Biochemist: The target is a putative pre-16S rRNA nuclease: MARILSIDYGKKRTGIAVTDPLQIIATGLTTVETPQLFKFLKEYFAKEQVELIIMGEPKNMDDSDTHATPLVKQAVARLKKEFPAIPVKMVDERFTSKMASQAMIDMGMKKKQRQNKALVDEIAATILLQEYLRSIS

The starting minibinder is: MSEREKRRRLRKMMRKLIVMNKVTRKLEEAGLADDPDDFTAEEVFRFALRVGRHGYVTPEHERFFRRMKRRFLRLFARAARR

Co-folded model of the target and the binder:
């Protein structure tokens, strides 16, 4: 098996997580400034075997599209063009930030720590990928 | 216990371990995790892998998790004072 990589795409910052090669557990990799995403991915795919990219689908809680939907669609089209050997699958991300915040609360973290946006983004991207692994097991 | 409840407990524990692992790793990278009695980010990751491979949360997993959480909270509290 190869790794699965998840992208929690954002306008300014993008959270990235990966699995181990046996696809048992997700771990946070990094948060990058979104304009640097494709440079990061080129470098990472040159060093690590990735068989699938999971992309978060931007939906409102009522299942309607957000204003971010066109940007995500452009990112997906570029992923397919630059990395045609790696499939891209859309997954629901509407609850991952809430799951991240709740897990941080459950671990005893205070409001001050939970307001670290880069940390929250990394945890949310990791939870997105872990939820995907649960869905296929 | 029902299969649905087993899955819920596994999901919740995996999410908590994700938080613990990430925070512990950041503290290690900042040089703030220097007590040999604390669990390392690698030890948290290996436990998460063991629970994930097992497929459900056992009482032994819960007891070990509680020990790790106590040490994690002590580590986190020390780091917050700096």
């Amino acid at each position: 098996m190869a790794r699965i990589l998840s992208i929690d795409y954002g306008k300014k910052r993008t959270g990235i997580a990966v699995t181990d090669p046996l696809q048992i557990i997700a771990t946070g990799l990094t948060t990058v400034e979104t304009p640097q995403l494709f440079k990061f991915l080129k470098e990472y795919f040159a060093k690590e075997q990735v068989e699938l990219i999971i992309m978060g689908e931007p939906k409102n809680m009522d299942d309607s599209d957000t204003h971010a939907t066109p940007l995500v669609k452009q990112a997906v089209a570029r992923l397919k063009k630059e990395f045609p050997a790696i499939p891209v699958k859309m997954v629901d991300e509407r609850f991952t930030s809430k799951m991240a915040s709740q897990a941080m609360i459950d671990m005893g973290m205070k409001k001050k720590q939970r307001q670290n946006k880069a940390l929250v983004d990394e945890i949310a991207a990791t939870i997105l990928l872990q939820e995907y692994l649960r869905s296929i097991s | 216990m029902s299969e649905r409840e087993k899955r819920r407990r596994l999901r919740k524990m995996m999410r908590k371990l994700i938080v613990m692992n990430k925070v512990t790793r950041k503290l290690e990278e900042a040089g703030l995790a220097d007590d040999p009695d604390d669990f390392t980010a690698e030890e948290v990751f290996r436990f998460a892998l063991r629970v994930g491979r097992h497929g459900y949360v056992t009482p032994e997993h819960e007891r070990f998790f509680r020990r790790m959480k106590r040490r994690f909270l002590r580590l986190f509290a020390r780091a917050a004072r700096r």

Structural biologist: All structures and binding effects here are computed estimates that await experimental testing.

Biochemist: Let's compare each mutant with its parent, the best design so far. Does the K16M, V19Q, K26W mutant hold the target more tightly?

Structural biologist: Seemingly not; its predicted grip loosens greatly, with no reliable placement on the target. In the parent, V19 nestles among target A103, M104, M107 and I123, K16 lies against target D106 and M107, and K26 forms a salt bridge with target E122. Burying polar glutamine in that greasy patch may be costly, though any of the swaps could contribute.

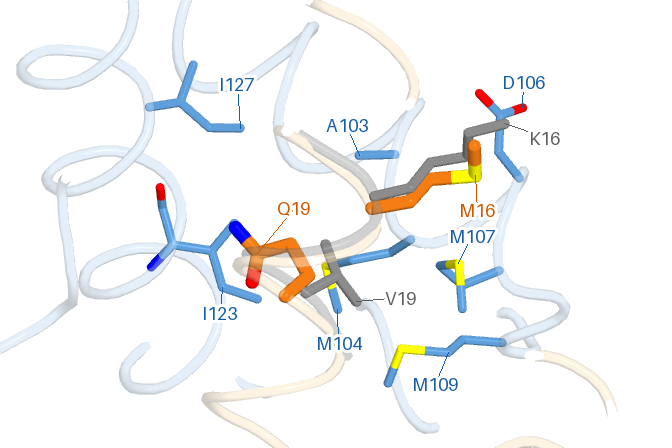
V19Q and K16M overlaid on the parent's pose near target A103, M104, D106 and M107, with old side chains gray, new ones orange and target residues blue. Only one of the repeated predictions is pictured each time, with dashes for its possible hydrogen bonds; the discussion ignores those that don't recur across predictions.

Biochemist: Do V19W, L49Y and L73I weaken or strengthen the association?

Structural biologist: They are predicted to weaken it severely, leaving no trustworthy pose. The parent's L49 meets target I24, and its L73 meets target G108. Tryptophan is hydrophobic but probably too large for valine's niche, although it isn't tested alone.

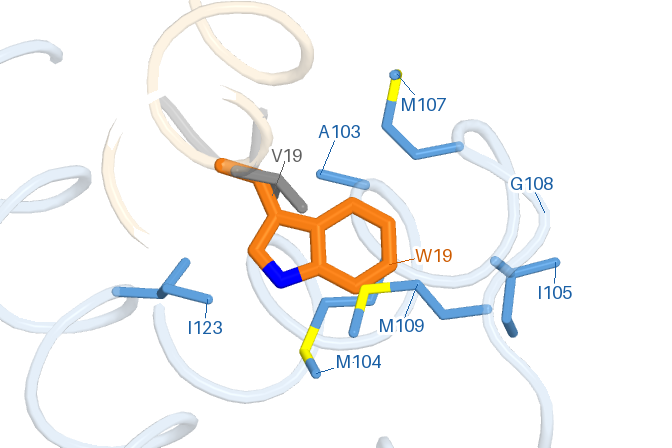
V19W overlaid on the parent's pose, among target A103, M104, M107 and I123.

Biochemist: Is binding preserved, improved or reduced following F39V and G52L?

Structural biologist: Improved, by prediction, so this becomes the parent. Binder position 39 has no consistent target contact either way. G52 only grazes target I24, whereas leucine rests against target I25, plausibly adding hydrophobic burial while steadying the binder's second helix. Elsewhere, binder I18 gains target I127 and binder F45 gains target T27, while the binder loses its K26 salt bridge and the contacts of M14 and R53 with target I25 and I24.

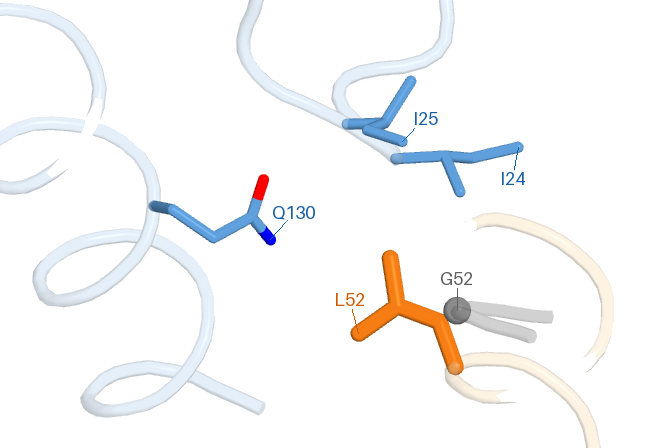
G52L beside target I24, I25 and Q130.

Biochemist: Would R15S with I18Y make the binder better?

Structural biologist: Probably not; it looks far worse, with no dependable predicted complex. The parent's R15 lies along target M99 and I127, and its I18 fits against target T126, I127 and Q130. Serine may be too short and tyrosine too bulky, but their effects can't be separated.

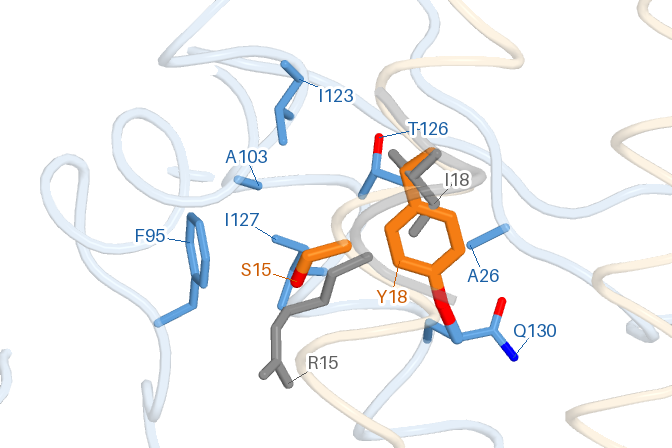
I18Y and R15S near target T126, I127 and Q130.

Biochemist: How would you describe the impact of K12R and L52I on binding?

Structural biologist: Negative, the predictions suggest. Binder position 12 gives up a faint contact with target D106. I52 only skims target I24 and Q130 instead of resting on target I25, although binder M14 regains that residue. Isoleucine branches closer to the backbone than leucine, which may suit this spot less well.

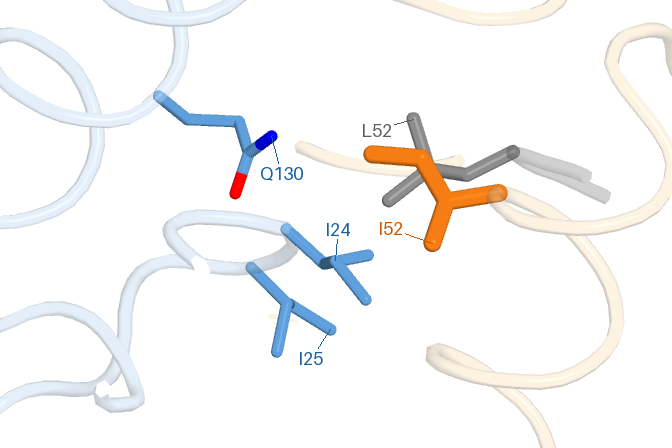
L52I beside target I24, I25 and Q130.

Biochemist: True or false: with M14A, K69P and L73M, the binder no longer binds as well as the parent.

Structural biologist: True; predicted binding falls sharply, and the pose becomes uncertain. In the parent, M14 touches target Q130, L73 brushes target M107 and G108, and K69 leans on target M107 while hydrogen-bonding to the target backbone at D106. Proline cannot donate that bond and tends to break helices, making it a reasonable suspect.

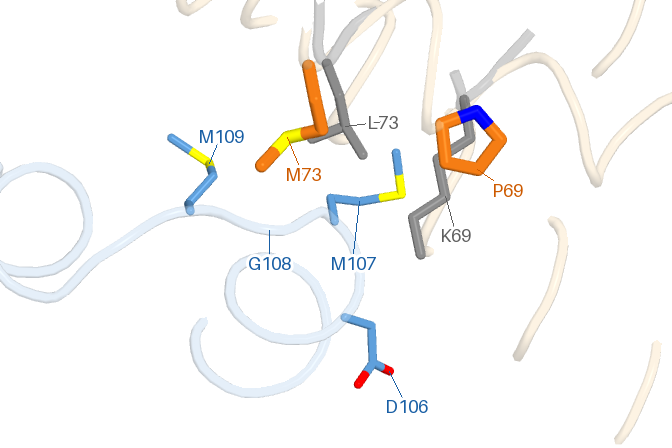
L73M and K69P overlaid on the parent's pose, near target D106, M107 and G108.

Biochemist: Does the K69V, F72Q mutant hold on more tightly?

Structural biologist: Seemingly not; its modelled grip is far looser, and it finds no convincing placement. Binder K69 and F72 both cover target M107. A short valine and a polar glutamine may leave that methionine poorly enclosed, and valine's side chain cannot hydrogen-bond to target D106.

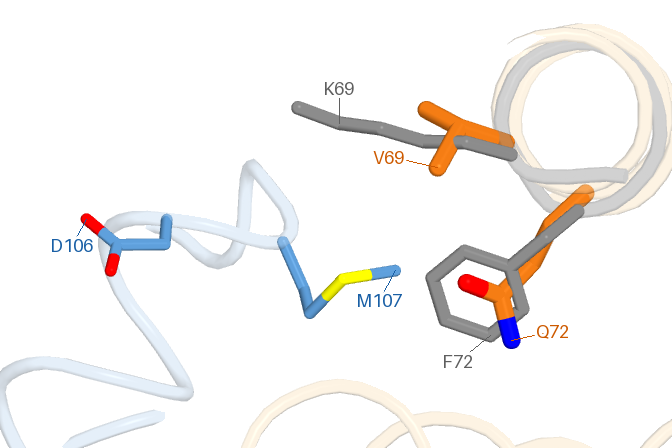
K69V and F72Q overlaid on the parent's pose, beside target D106 and M107.

Biochemist: Do R15L, K16W and A48L strengthen or weaken the association?

Structural biologist: They weaken it greatly in the predictions, which give no clear pose. The parent's R15 spans target M99 and I127, its K16 meets target D106 and M107, and its A48 just reaches target I25. Long, flexible, positive side chains may suit this surface, where hydrophobic and acidic residues mix, but no single swap can be blamed.

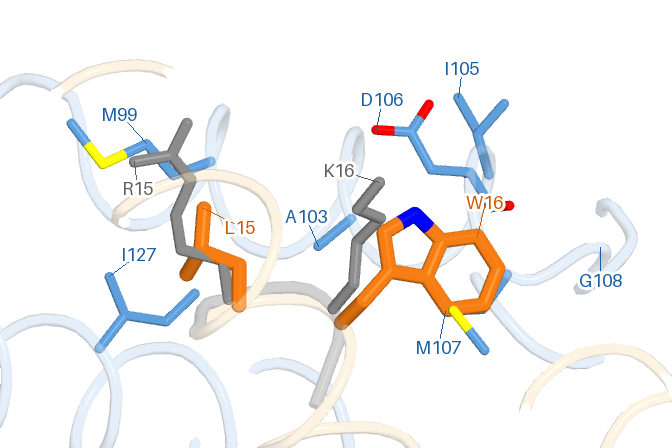
R15L and K16W overlaid on the parent's pose, near target M99, D106, M107 and I127.

Biochemist: Following K12T and L73M, is binding preserved, improved or reduced?

Structural biologist: Reduced, as computed. Binder position 12 loses its glancing contact with target D106, while binder M73 sits more firmly against target G108 than leucine does. These small contact changes don't explain the decline.

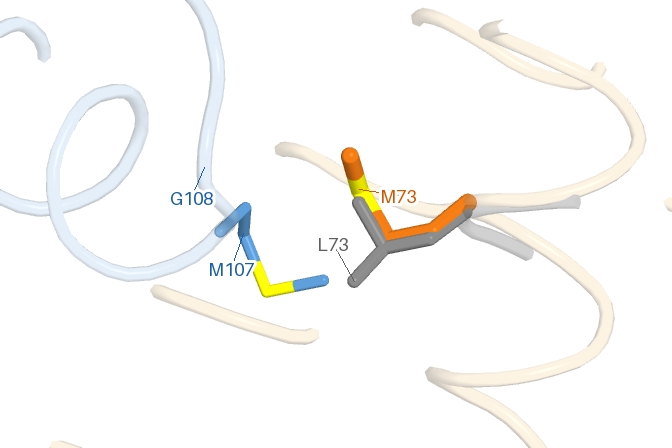
L73M beside target M107 and G108.

Biochemist: Would K26L, L49M and F76N make a better binder?

Structural biologist: Probably, yes; predicted binding improves, making this the new parent. Binder F76 lies against target M109 and Q113, whereas asparagine hydrogen-bonds to Q113, one amide pairing with another. Binder M49 settles onto target I24 and I25, which leucine only grazes, while binder L26 eases off target L119. Binder V19 and F72 also gain target M109, and binder R25 hydrogen-bonds to the target backbone at G28. The credit could be shared.

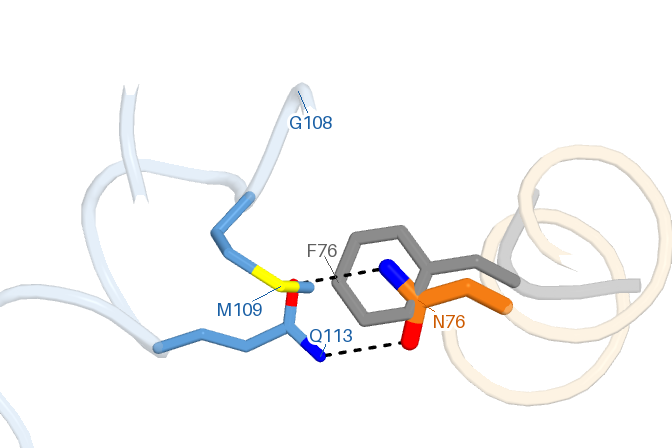
F76N near target G108, M109 and Q113.

Biochemist: What impact do L26K, F45L and N76L have on binding?

Structural biologist: Negligible, by prediction, so the parent stays. Binder K26 returns to target L119, and binder L45 keeps phenylalanine's contacts with target I25 and T27. Binder L76 trades the hydrogen bond for contact with target M109 and Q113, and the contacts just gained by binder V19, R25 and F72 disappear. Gains and losses may cancel.

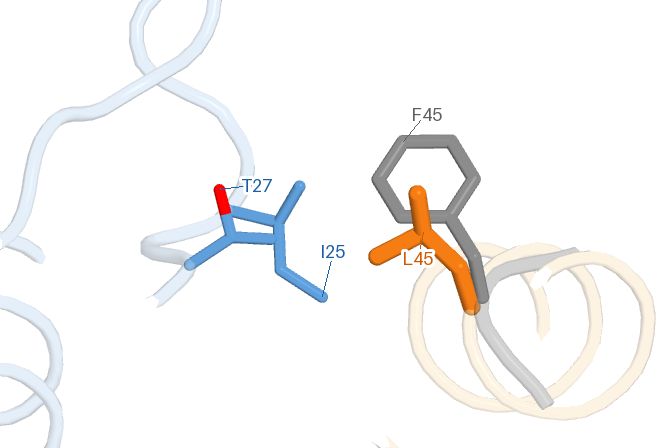
F45L beside target I25 and T27.

Biochemist: True or false: with R25E, F65W and F72I, binding falls short of the parent's.

Structural biologist: True; it is expected to be much weaker, with no credible pose. Glutamate cannot donate binder R25's hydrogen bond to target G28. The parent's F65 and F72 both contact target M107, with F72 also reaching target M109, so enlarging one and shrinking the other may spoil that fit too.

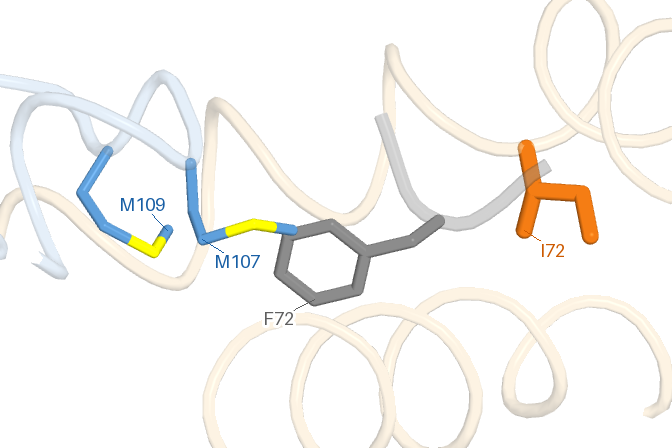
F72I overlaid on the parent's pose, beside target M107 and M109.

Biochemist: Does the I18V, K22G, F45Y mutant grip more tightly?

Structural biologist: Seemingly not; its computed hold is far weaker and its placement unresolved. The parent's K22 runs along target L119 and I123 and forms a salt bridge with target E122. Glycine removes that side chain and may destabilize the helix. Valine also trims binder I18, which faces target T126, I127 and Q130, and tyrosine adds a hydroxyl near target I25 and T27.

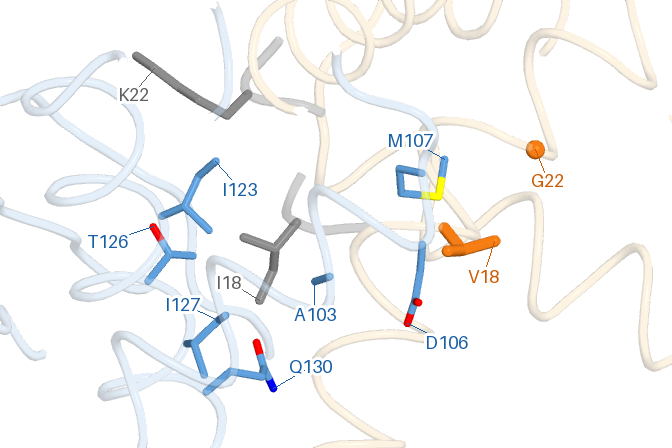
I18V and K22G overlaid on the parent's pose, near target I123, T126, I127 and Q130.

Biochemist: Is the association weakened or strengthened by L10R, I18Y and A80E?

Structural biologist: Greatly weakened, the predictions say, with no settled pose. The parent's L10 and A80 only skim target R134 and K110, respectively, whereas its I18 is central. Both mutants carrying I18Y fare badly, which suggests crowding, though R10 might also repel target R134.

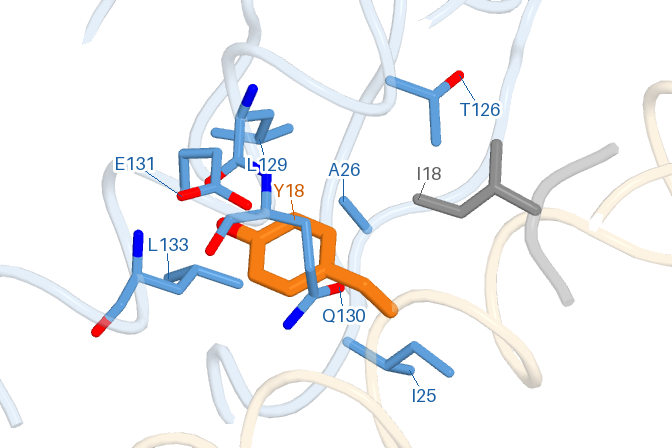
I18Y overlaid on the parent's pose, near target I25, T126 and Q130.

Biochemist: Do M14R, V19Y and F72Y leave binding preserved, improved or reduced?

Structural biologist: Much reduced, as modelled, and no reliable complex emerges. The parent's M14 meets target Q130, while its V19 and F72 share target M107 and M109. Glutamine, tryptophan and tyrosine at binder position 19 all accompany large losses, so I infer a need for something small and nonpolar, although each comes with other swaps.

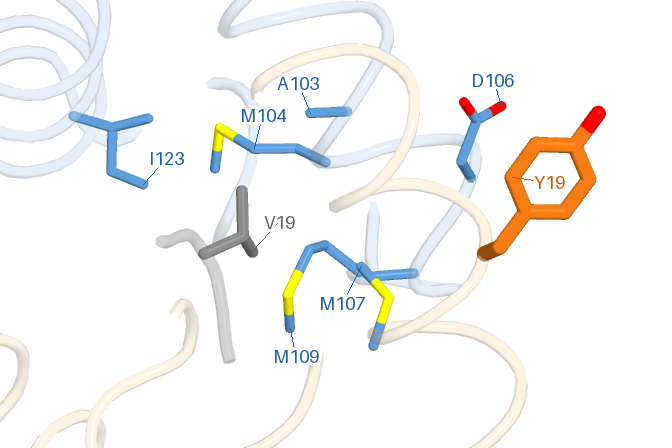
V19Y overlaid on the parent's pose, among target A103, M104, M107, M109 and I123.

Biochemist: Would K22I, L26K and M49L make the binder better?

Structural biologist: Probably, yes; it is predicted to bind better and becomes the parent. Binder I22 gives up lysine's salt bridge and fits against target G28, E122 and I123, while the restored K26 pairs with target E122 and rests on target L119. That may be a useful division of labor between hydrophobic fit and charge pairing. The gain comes despite binder L49 only brushing target I24 and I25, binder M14 losing target Q130, and binder V19 and F72 losing target M109.

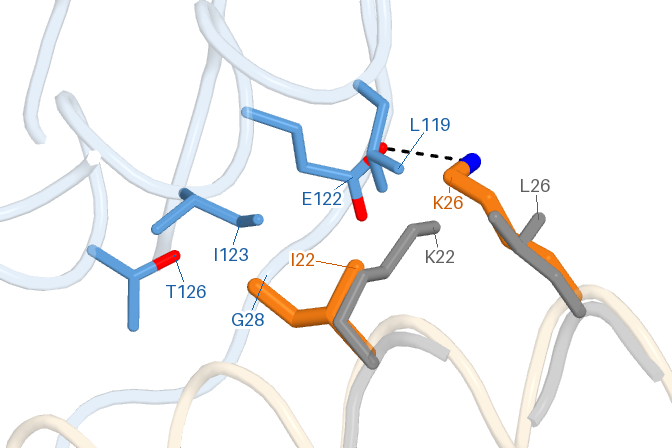
K22I and L26K near target G28, L119, E122 and I123.

Biochemist: How would you describe the effect of K16R, F45L and K69M?

Structural biologist: Most likely negligible for predicted binding, so the parent is kept. Binder R16 adds a salt bridge to target D106, while binder M69 loses the hydrogen bond to that residue's backbone but stays on target M107. Binder L45 again holds target I25 and T27, suggesting that a ring is optional there.

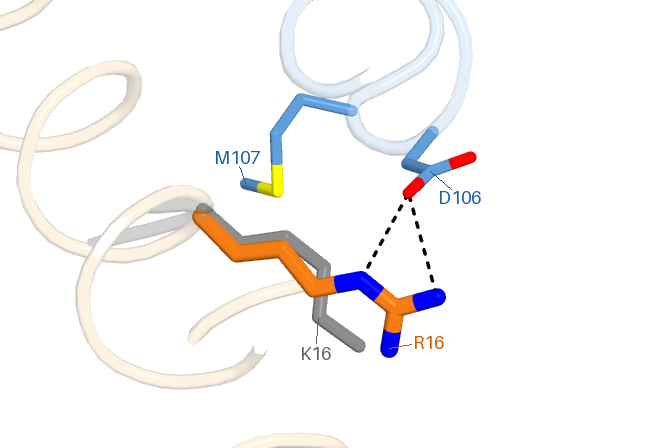
K16R beside target D106 and M107.

Biochemist: True or false: with N21V, K69T and N76Y, the mutant binds less well than the parent.

Structural biologist: True, according to the prediction. Binder position 21 makes no lasting target contact either way. Binder T69 still touches target M107, and binder Y76 lies against target M109 and Q113, but the hydrogen bonds to target D106 and Q113 are gone. Mutants with M69 or L76 each lose one of those bonds without a net cost, so side-chain shape may matter too.

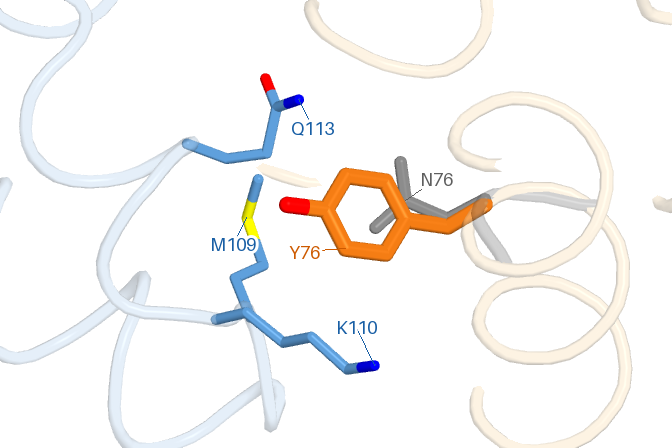
N76Y near target M109, K110 and Q113.

Biochemist: Which design comes out best overall?

Structural biologist: The one from the K22I, L26K, M49L step. It differs from the start by K22I, F39V, G52L and F76N, and is predicted to bind far better, with a confidently modelled interface. Its sequence is: MSEREKRRRLRKMMRKLIVMNIVTRKLEEAGLADDPDDVTAEEVFRFALRVLRHGYVTPEHERFFRRMKRRFLRLNARAARR

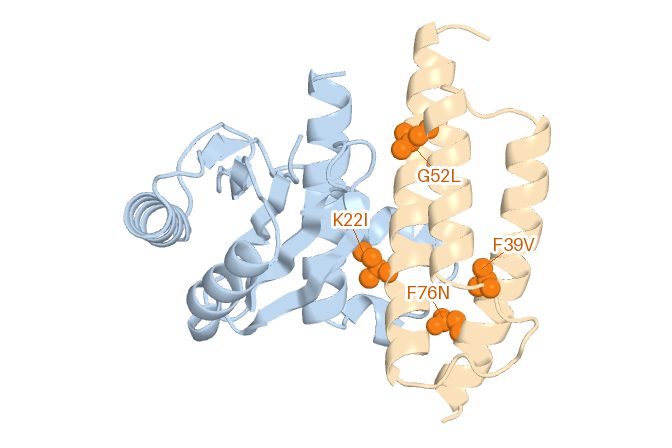
The whole final complex, with the target pale blue, the binder pale orange and side chains that differ from the start as orange spheres.

Biochemist: So what does this target want from a binder?

Structural biologist: The predictions favor a snug hydrophobic center on the binder's first helix: I18 against target T126 and I127, a small V19 among target A103, M104, M107 and I123, and I22 beside target G28 and I123. Long, positive side chains surround it, with binder R11 pairing with target E131, binder R25 and K26 with target E122, and binder R15 and K16 lying along target M99 and D106, respectively.

On the second helix, they favor leucine at 52 and phenylalanine or leucine at 45, covering target I25. On the third, they favor F65, F72 and a long lysine or methionine at 69 around target M107, with asparagine at 76 facing target Q113; leucine seems tolerable there, and aromatic rings less suitable.

Because the swaps come in groups, these preferences are inferences. Still, the predictions argue against bulky or polar residues at binder position 19, tyrosine at 18, glycine at 22, proline or short branched residues at 69, and disturbing the phenylalanines around target M107.